The target, a putative ParA protein from Alphaproteobacteria: MASVLVVATSKGGTGKTTIAASLAAYWRSDGKRVAMLDTDPNQAATRWFRKGSSYDNVEAQATSDEHAIIGAVQDLSERADIVIVDTAGFGNQSMIYAVGIADLVLIPVMADEASLFEASKMKKVIQSASALTRREIAFRTVLNRVKRATVVRHTERQLEALGLNPVDARIGDRAVFQEASYHGSSPQELAPKATASMEIRRLARELEPALLKT

The starting binder, a 125-residue nanobody numbered sequentially: QVQLQESGGGLVQPGGSLRLSCAASGFTISSRTMGWFRQAPGKEREFVAASYSIDGSTNYADSVKGRFTISTDNAKNTVYLQMNSLNSGDTAVYYCAASPVNIIGRPTERSFRYWGQGTQVTVSS

The two are predicted to dock like this:
Amino acid sequence: MASVLVVATSKGGTGKTTIAASLAAYWRSDGKRVAMLDTDPNQAATRWFRKGSSYDNVEAQATSDEHAIIGAVQDLSERADIVIVDTAGFGNQSMIYAVGIADLVLIPVMADEASLFEASKMKKVIQSASALTRREIAFRTVLNRVKRATVVRHTERQLEALGLNPVDARIGDRAVFQEASYHGSSPQELAPKATASMEIRRLARELEPALLKT
Amino acid sequence: QVQLQESGGGLVQPGGSLRLSCAASGFTISSRTMGWFRQAPGKEREFVAASYSIDGSTNYADSVKGRFTISTDNAKNTVYLQMNSLNSGDTAVYYCAASPVNIIGRPTERSFRYWGQGTQVTVSS
Repeated sequence: MASVLVVATSKGGTGKTTIAASLAAYWRSDGKRVAMLDTDPNQAATRWFRKGSSYDNVEAQATSDEHAIIGAVQDLSERADIVIVDTAGFGNQSMIYAVGIADLVLIPVMADEASLFEASKMKKVIQSASALTRREIAFRTVLNRVKRATVVRHTERQLEALGLNPVDARIGDRAVFQEASYHGSSPQELAPKATASMEIRRLARELEPALLKT
Repeated sequence: QVQLQESGGGLVQPGGSLRLSCAASGFTISSRTMGWFRQAPGKEREFVAASYSIDGSTNYADSVKGRFTISTDNAKNTVYLQMNSLNSGDTAVYYCAASPVNIIGRPTERSFRYWGQGTQVTVSS
């Protein structure tokens, strides 16, 4: 049975985040079978995945229908080690269902007040889903698109004080993420020793204890 | 039982056209990635075209892009391959295939669980 990672993002448009796509490509390069649940109604990002080889044979479903999410994740889990759910197009009910079946919820956070507020709202959604399912649903936050180390440390302390479980990894605002998108590739494939690739690997390694434990 | 049955193959002159059909039973094509593959004598089976139900898009091998068109008729549960401007390099047995779930990346032979028996297309001057 696959482990389920829910990437809880507020960004719309494609239904895929740079983080979700980069983690999928990393775990695939690490020999894991990865599948994705995508809710982007325009589906433009799925065409990006077809430009290169980083996402070959990745199984997926697309739905924002709350009645279909659990079945979709079950179907994807049959042949995967990890199912990544990108929630960019989810309504409130769909989010509760996705969180309710998650082994881990990952919340990308930028270093600004609005992003901290949205992460706190997601914590409440996770708490509601935990109460409904009568289990503790693990979650972590990750700083995304960071530029300066001093702002990062301040924001990490704020995340800790708010009980938002930050990881040590940070995802910088790096040109290689945009370049990988243009080529249907990943930071690891384009520049395996670059900082961006090390950031994704470090993030993936921090998430694995919650995703791959029995 | 899941079955895929190809039809529409035959002999055609260079520059000609042919339309292949693949009737599916035991599942709904609107929930799958559907594909066409081909195998020429003495060669490995190669990807030709895919239709992705997840977003309605298509993908083609470079050798057929602009000449072949994959399409679906959900009401008839049937997948088509319209082949135009045929040349001798297109001579092969053509196979219809279905994935167990949708695919978002490039599909390979391993992406597909269900296969038809194939239909012969021969381009002969």

The site spanned target helices bearing R47, R50 and D75, and a strand running from E59 to A62. All structures and changes in binding described here were predicted, not measured. Each step modified the best design so far, called the parent.

Step 1 changed G to V at position 105, in CDR3 of the starting binder, which had no reliable pose. With this substitution, binding was expected to increase greatly, and the variant became the parent. Valine lay against target F49, Y55, D56 and A60, so its hydrophobic bulk probably helped seat the loop.

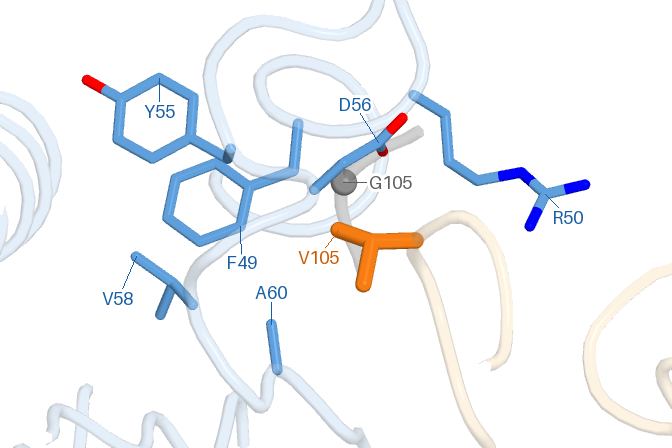
G to V at position 105 near target F49, Y55, D56 and A60, with the old side chain gray, the new one orange and target residues blue. Dashes in these pictures mark polar contacts in a single prediction; only those that persist from model to model count as bonds in the text.

Step 2 changed P to L at position 100, N to H at 102, V back to G at 105 and R to K at 113. On the target, proline had touched Q61 and D75, asparagine A62, valine the F49 patch, and arginine D75 and E78. The mutant looked like an improvement in predicted binding and became the parent. Binder H102 and G105 made backbone hydrogen bonds to target A62 and A60, K113 kept the D75 salt bridge, and L100 made only glancing contact. No single substitution could be credited, but valine was evidently dispensable here.

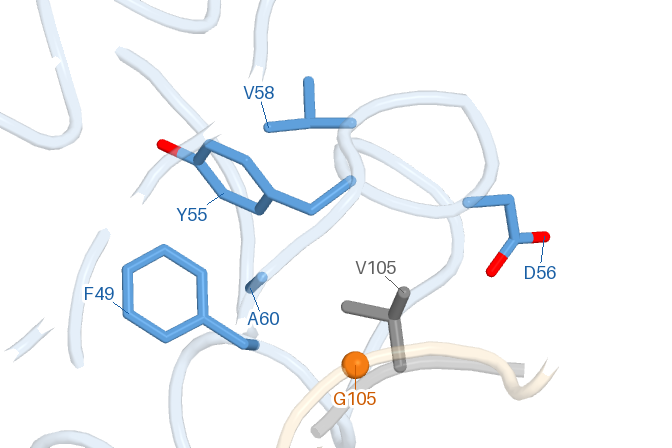
V to G at position 105, near target F49 and A60.

Step 3 changed Y to D at position 52, I to A at 54, V to F at 101 and R to P at 110. The old residues had touched target R50, P41, the Q61–T63 stretch and R79, respectively. Predicted binding was far lower. No dependable pose remained to show which substitution mattered.

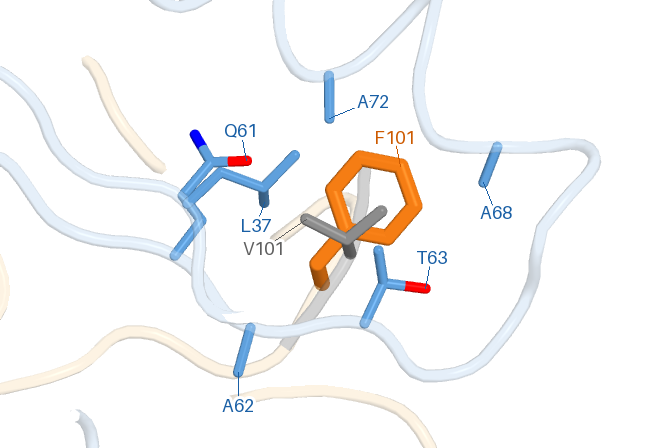
V to F at position 101, near target Q61, A62, T63 and A72.

Step 4 changed T to V at position 108, which had no lasting target contact. The variant was modelled to engage about as strongly as the parent, which was kept. Valine only grazed target E59, suggesting a peripheral position.

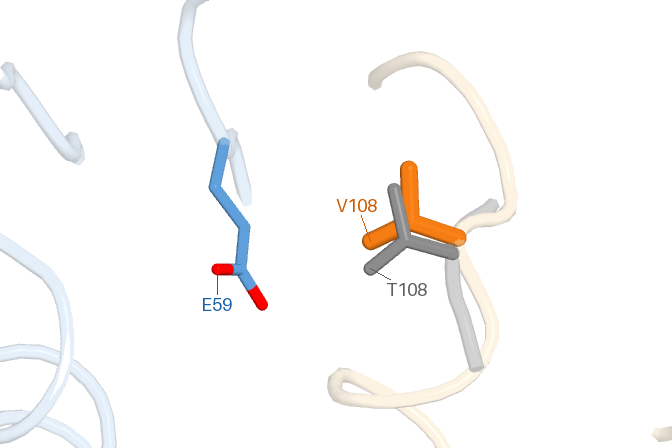
T to V at position 108, near target E59.

Step 5 changed R to E at position 110, which rested against target R79. Computed binding seemed level, and the parent stayed. Glutamate also rested on R79 but formed no salt bridge, so charge apparently mattered little there.

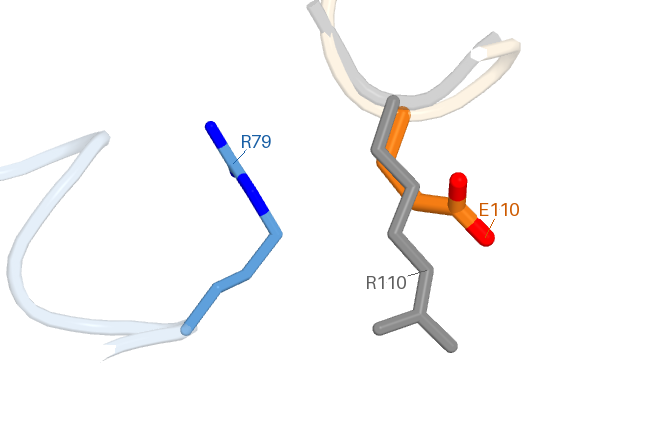
R to E at position 110, near target R79.

Step 6 changed I to L at position 54, H to E at 102, T to V at 108 and S to E at 111. Isoleucine had touched target P41, histidine A62 and threonine nothing steadily, while serine hydrogen-bonded to E59. Binding was expected to fall sharply. Leucine shifted to target Q43, glutamate 102 kept the A62 contacts, and glutamate 111 faced the like charge of E59. That repulsion may have contributed, but it was not isolated.

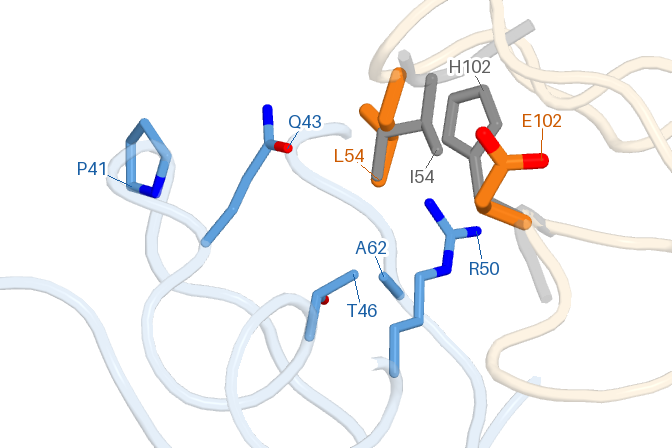
H to E at position 102 and I to L at 54, near target P41, Q43 and A62.

Step 7 changed Y to R at position 52, I to W at 54, L to F at 100 and R to F at 110. The old residues had met target R50, P41, D75 (lightly) and R79, respectively. In the prediction, this looked like a large setback. No reliable pose emerged; crowding by the new rings was one possible cause.

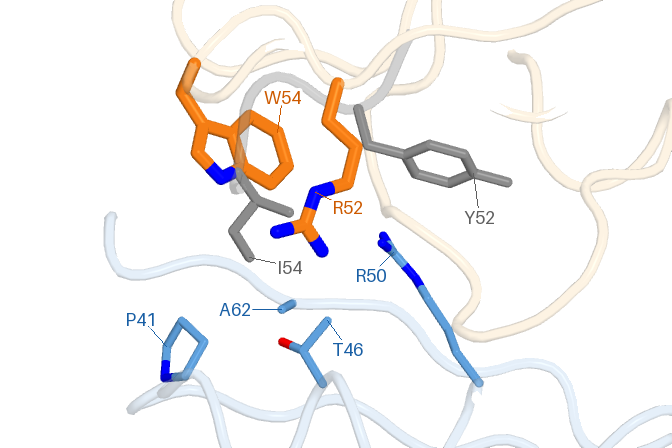
I to W at position 54 and Y to R at 52, laid onto the parent's pose near target P41, T46 and R50.

Step 8 changed S to R at position 57, in CDR2, where serine hydrogen-bonded to target R50. Predicted binding was steady, and the parent was retained. Arginine lay against R50 despite their like charges. Added packing, including binder I104 on R50, may have offset the repulsion and several lost polar contacts.

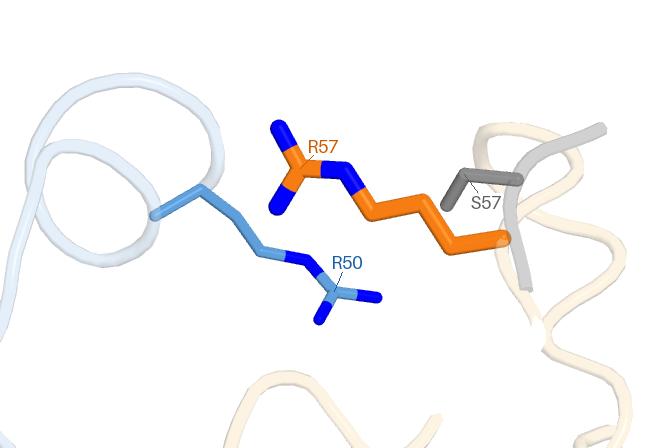
S to R at position 57, near target R50.

Step 9 changed V to A at position 101, which nestled against target Q61, A62, T63 and A72. The variant was predicted to engage far less strongly than the parent. Alanine no longer reached A62 or A72, suggesting that valine's branched side chain filled an important hollow between strand and helix.

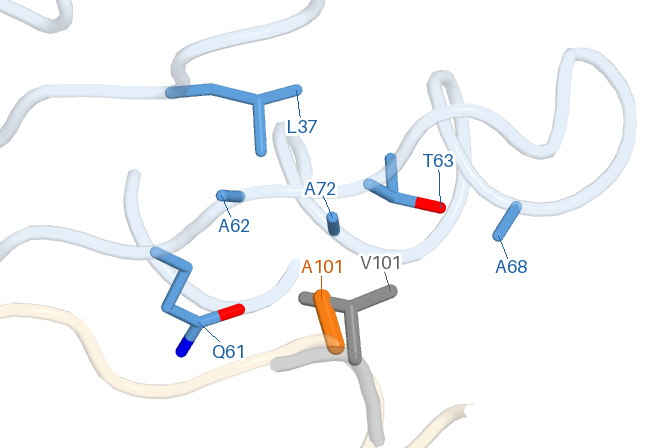
V to A at position 101, near target Q61, A62, T63 and A72.

Step 10 changed K to S at position 113, which formed a salt bridge with target D75 while lying near R79. Modelled binding seemed lower than the parent's. Serine made no lasting contact, probably because it lacked both the reach and the charge to pair with D75.

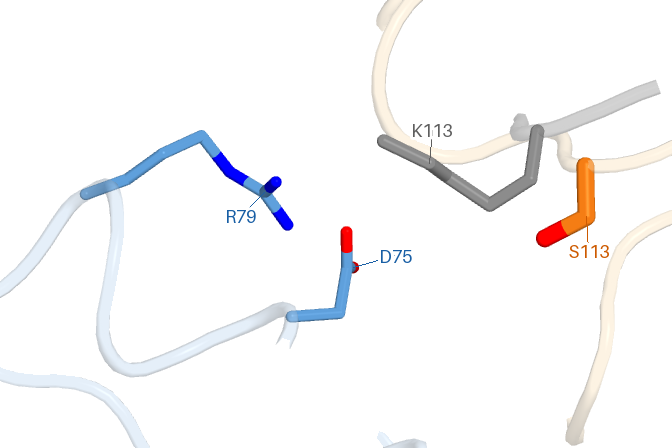
K to S at position 113, near target D75 and R79.

Step 11 changed I to P at position 103, whose backbone hydrogen-bonded to target R50. Binding was expected to decrease greatly. The model found no trustworthy pose, perhaps because proline's ring restricted a stretch of backbone that had to follow the target strand.

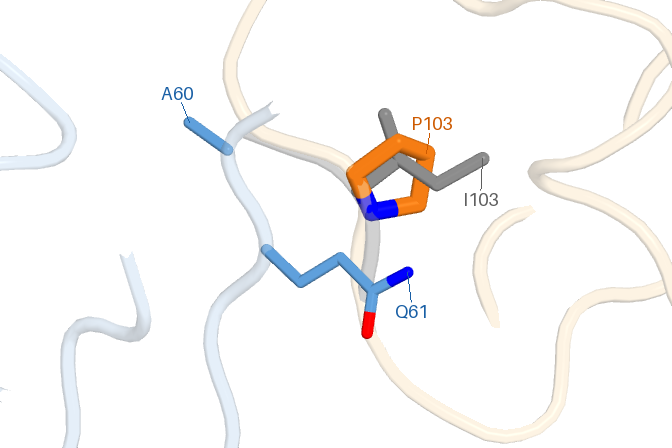
I to P at position 103, near target A60 and Q61.

Step 12 changed I to W at position 103, again replacing the residue bonded to target R50. In predicted binding the mutant looked like a wash, so the parent stood. Tryptophan lay on target E59 and Q61, while binder G105 lost its bond to A60 and R106 its salt bridge to D56. The position apparently accepted bulk more readily than a constrained backbone.

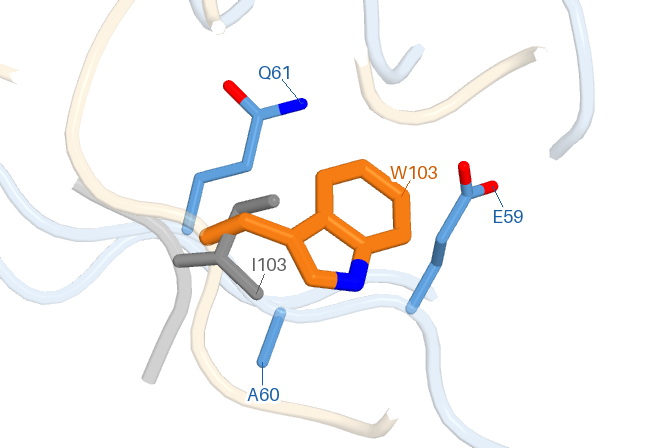
I to W at position 103, near target E59, A60 and Q61.

Step 13 changed S to D at position 57, L to F at 100, V to L at 101 and R to T at 106. Serine had bonded to target R50, leucine had brushed G71, A72 and D75, valine had sat between A62 and A72, and arginine had paired with D56. Predicted binding was much lower. Without a credible pose, the contacts could not explain the loss.

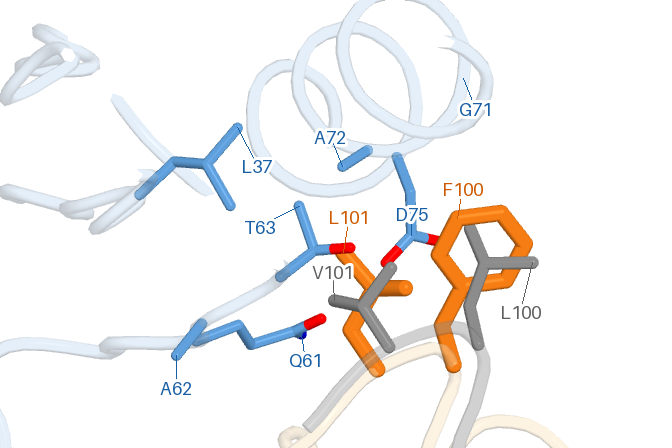
V to L at position 101 and L to F at 100, near target A62, G71, A72 and D75.

Step 14 changed S to D at position 57 alone, replacing the serine bonded to target R50. The variant was computed to engage more strongly and became the parent. Aspartate formed a salt bridge with R50 and touched R47, while binder D55 gained hydrogen bonds to target T46 and R47. An acid plausibly suited this basic patch, so the loss in step 13 probably involved the other substitutions.

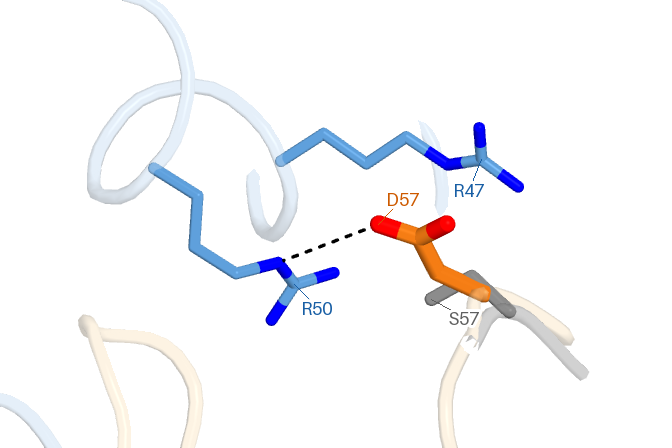
S to D at position 57, near target R47 and R50.

Step 15 changed D to Q at position 55, which touched target Q43, hydrogen-bonded to T46 and R47, and formed a salt bridge with R50. Predicted binding seemed far lower than the parent's. Glutamine only skimmed the helix, and binder I54 and D57 lost contacts too. The short, charged aspartate had probably anchored CDR2.

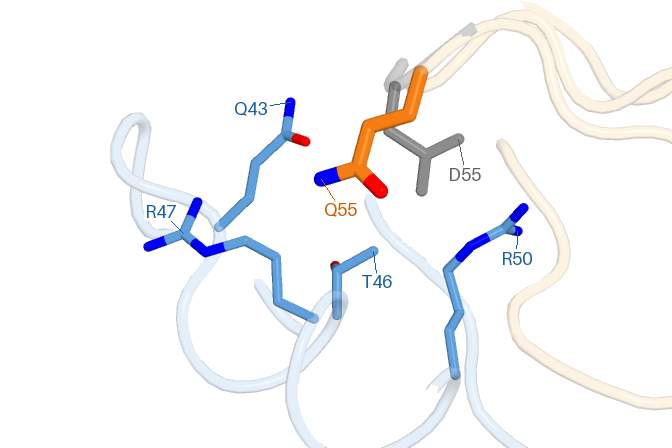
D to Q at position 55, near target Q43, T46, R47 and R50.

Step 16 changed I to S at position 54, which rested on target P41 and T46. Binding was expected to drop steeply. Serine merely brushed Q43 and R50, and binder D55 lost its hydrogen bonds to T46 and R47. Isoleucine's nonpolar packing had likely held its neighbour in place.

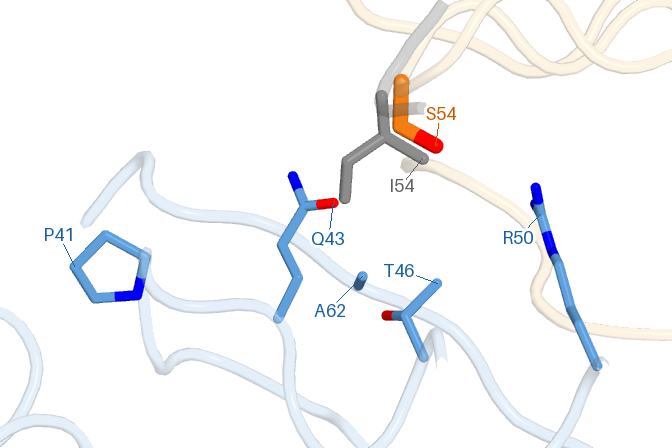
I to S at position 54, near target P41, Q43, T46 and R50.

Step 17 changed D to S at position 57, H to N at 102, I to L at 104 and K to R at 113. On the target, aspartate had paired with R50, histidine had bonded to A62, isoleucine had lain on T46, F49 and A60–A62, and lysine had paired with D75. The mutant looked like a step backward in predicted binding. The three CDR3 replacements preserved their contacts, and arginine added a salt bridge to target E59, but serine gave up the one to R50 and binder D55 lost hydrogen bonds. Given step 14, position 57 was the likeliest cause, though not isolated here.

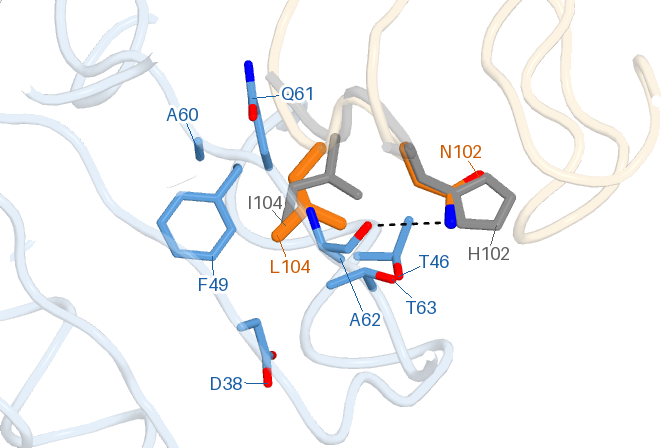
I to L at position 104 and H to N at 102, near target T46, F49, A60 and A62.

The best design came from step 14 and carried D57, L100, H102 and K113. It had a confident modelled interface and was predicted to bind far better than the start.

Its sequence: QVQLQESGGGLVQPGGSLRLSCAASGFTISSRTMGWFRQAPGKEREFVAASYSIDGDTNYADSVKGRFTISTDNAKNTVYLQMNSLNSGDTAVYYCAASLVHIIGRPTERSFKYWGQGTQVTVSS

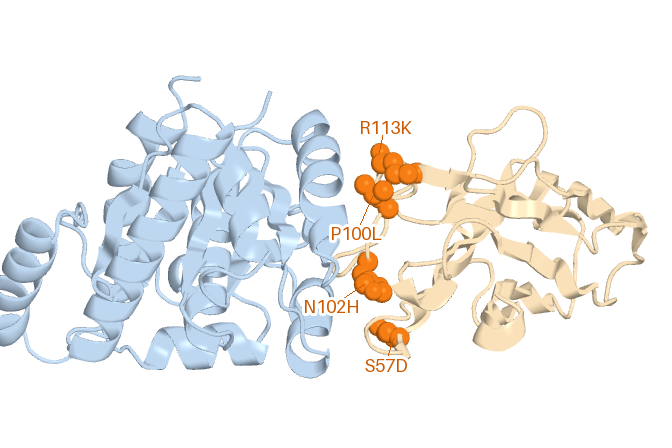
The final complex, with the target pale blue, the binder pale orange and side chains that differ from the start as orange spheres.

In CDR2, the predictions favored aspartates at positions 55 and 57 facing target R47 and R50, beside a nonpolar isoleucine at 54 on P41 and T46. In CDR3, they favored valine at 101 against target A72 and a long, positive side chain at 113 for D75. The modelled interface also used binder I104 on target F49 and backbone bonds from positions 102, 104 and 105 to the target strand. Positions 108 and 110 tolerated the single substitutions tried. The predictions argued against shrinking 54 or 101, removing the charge at 55 or 113, and placing proline at 103.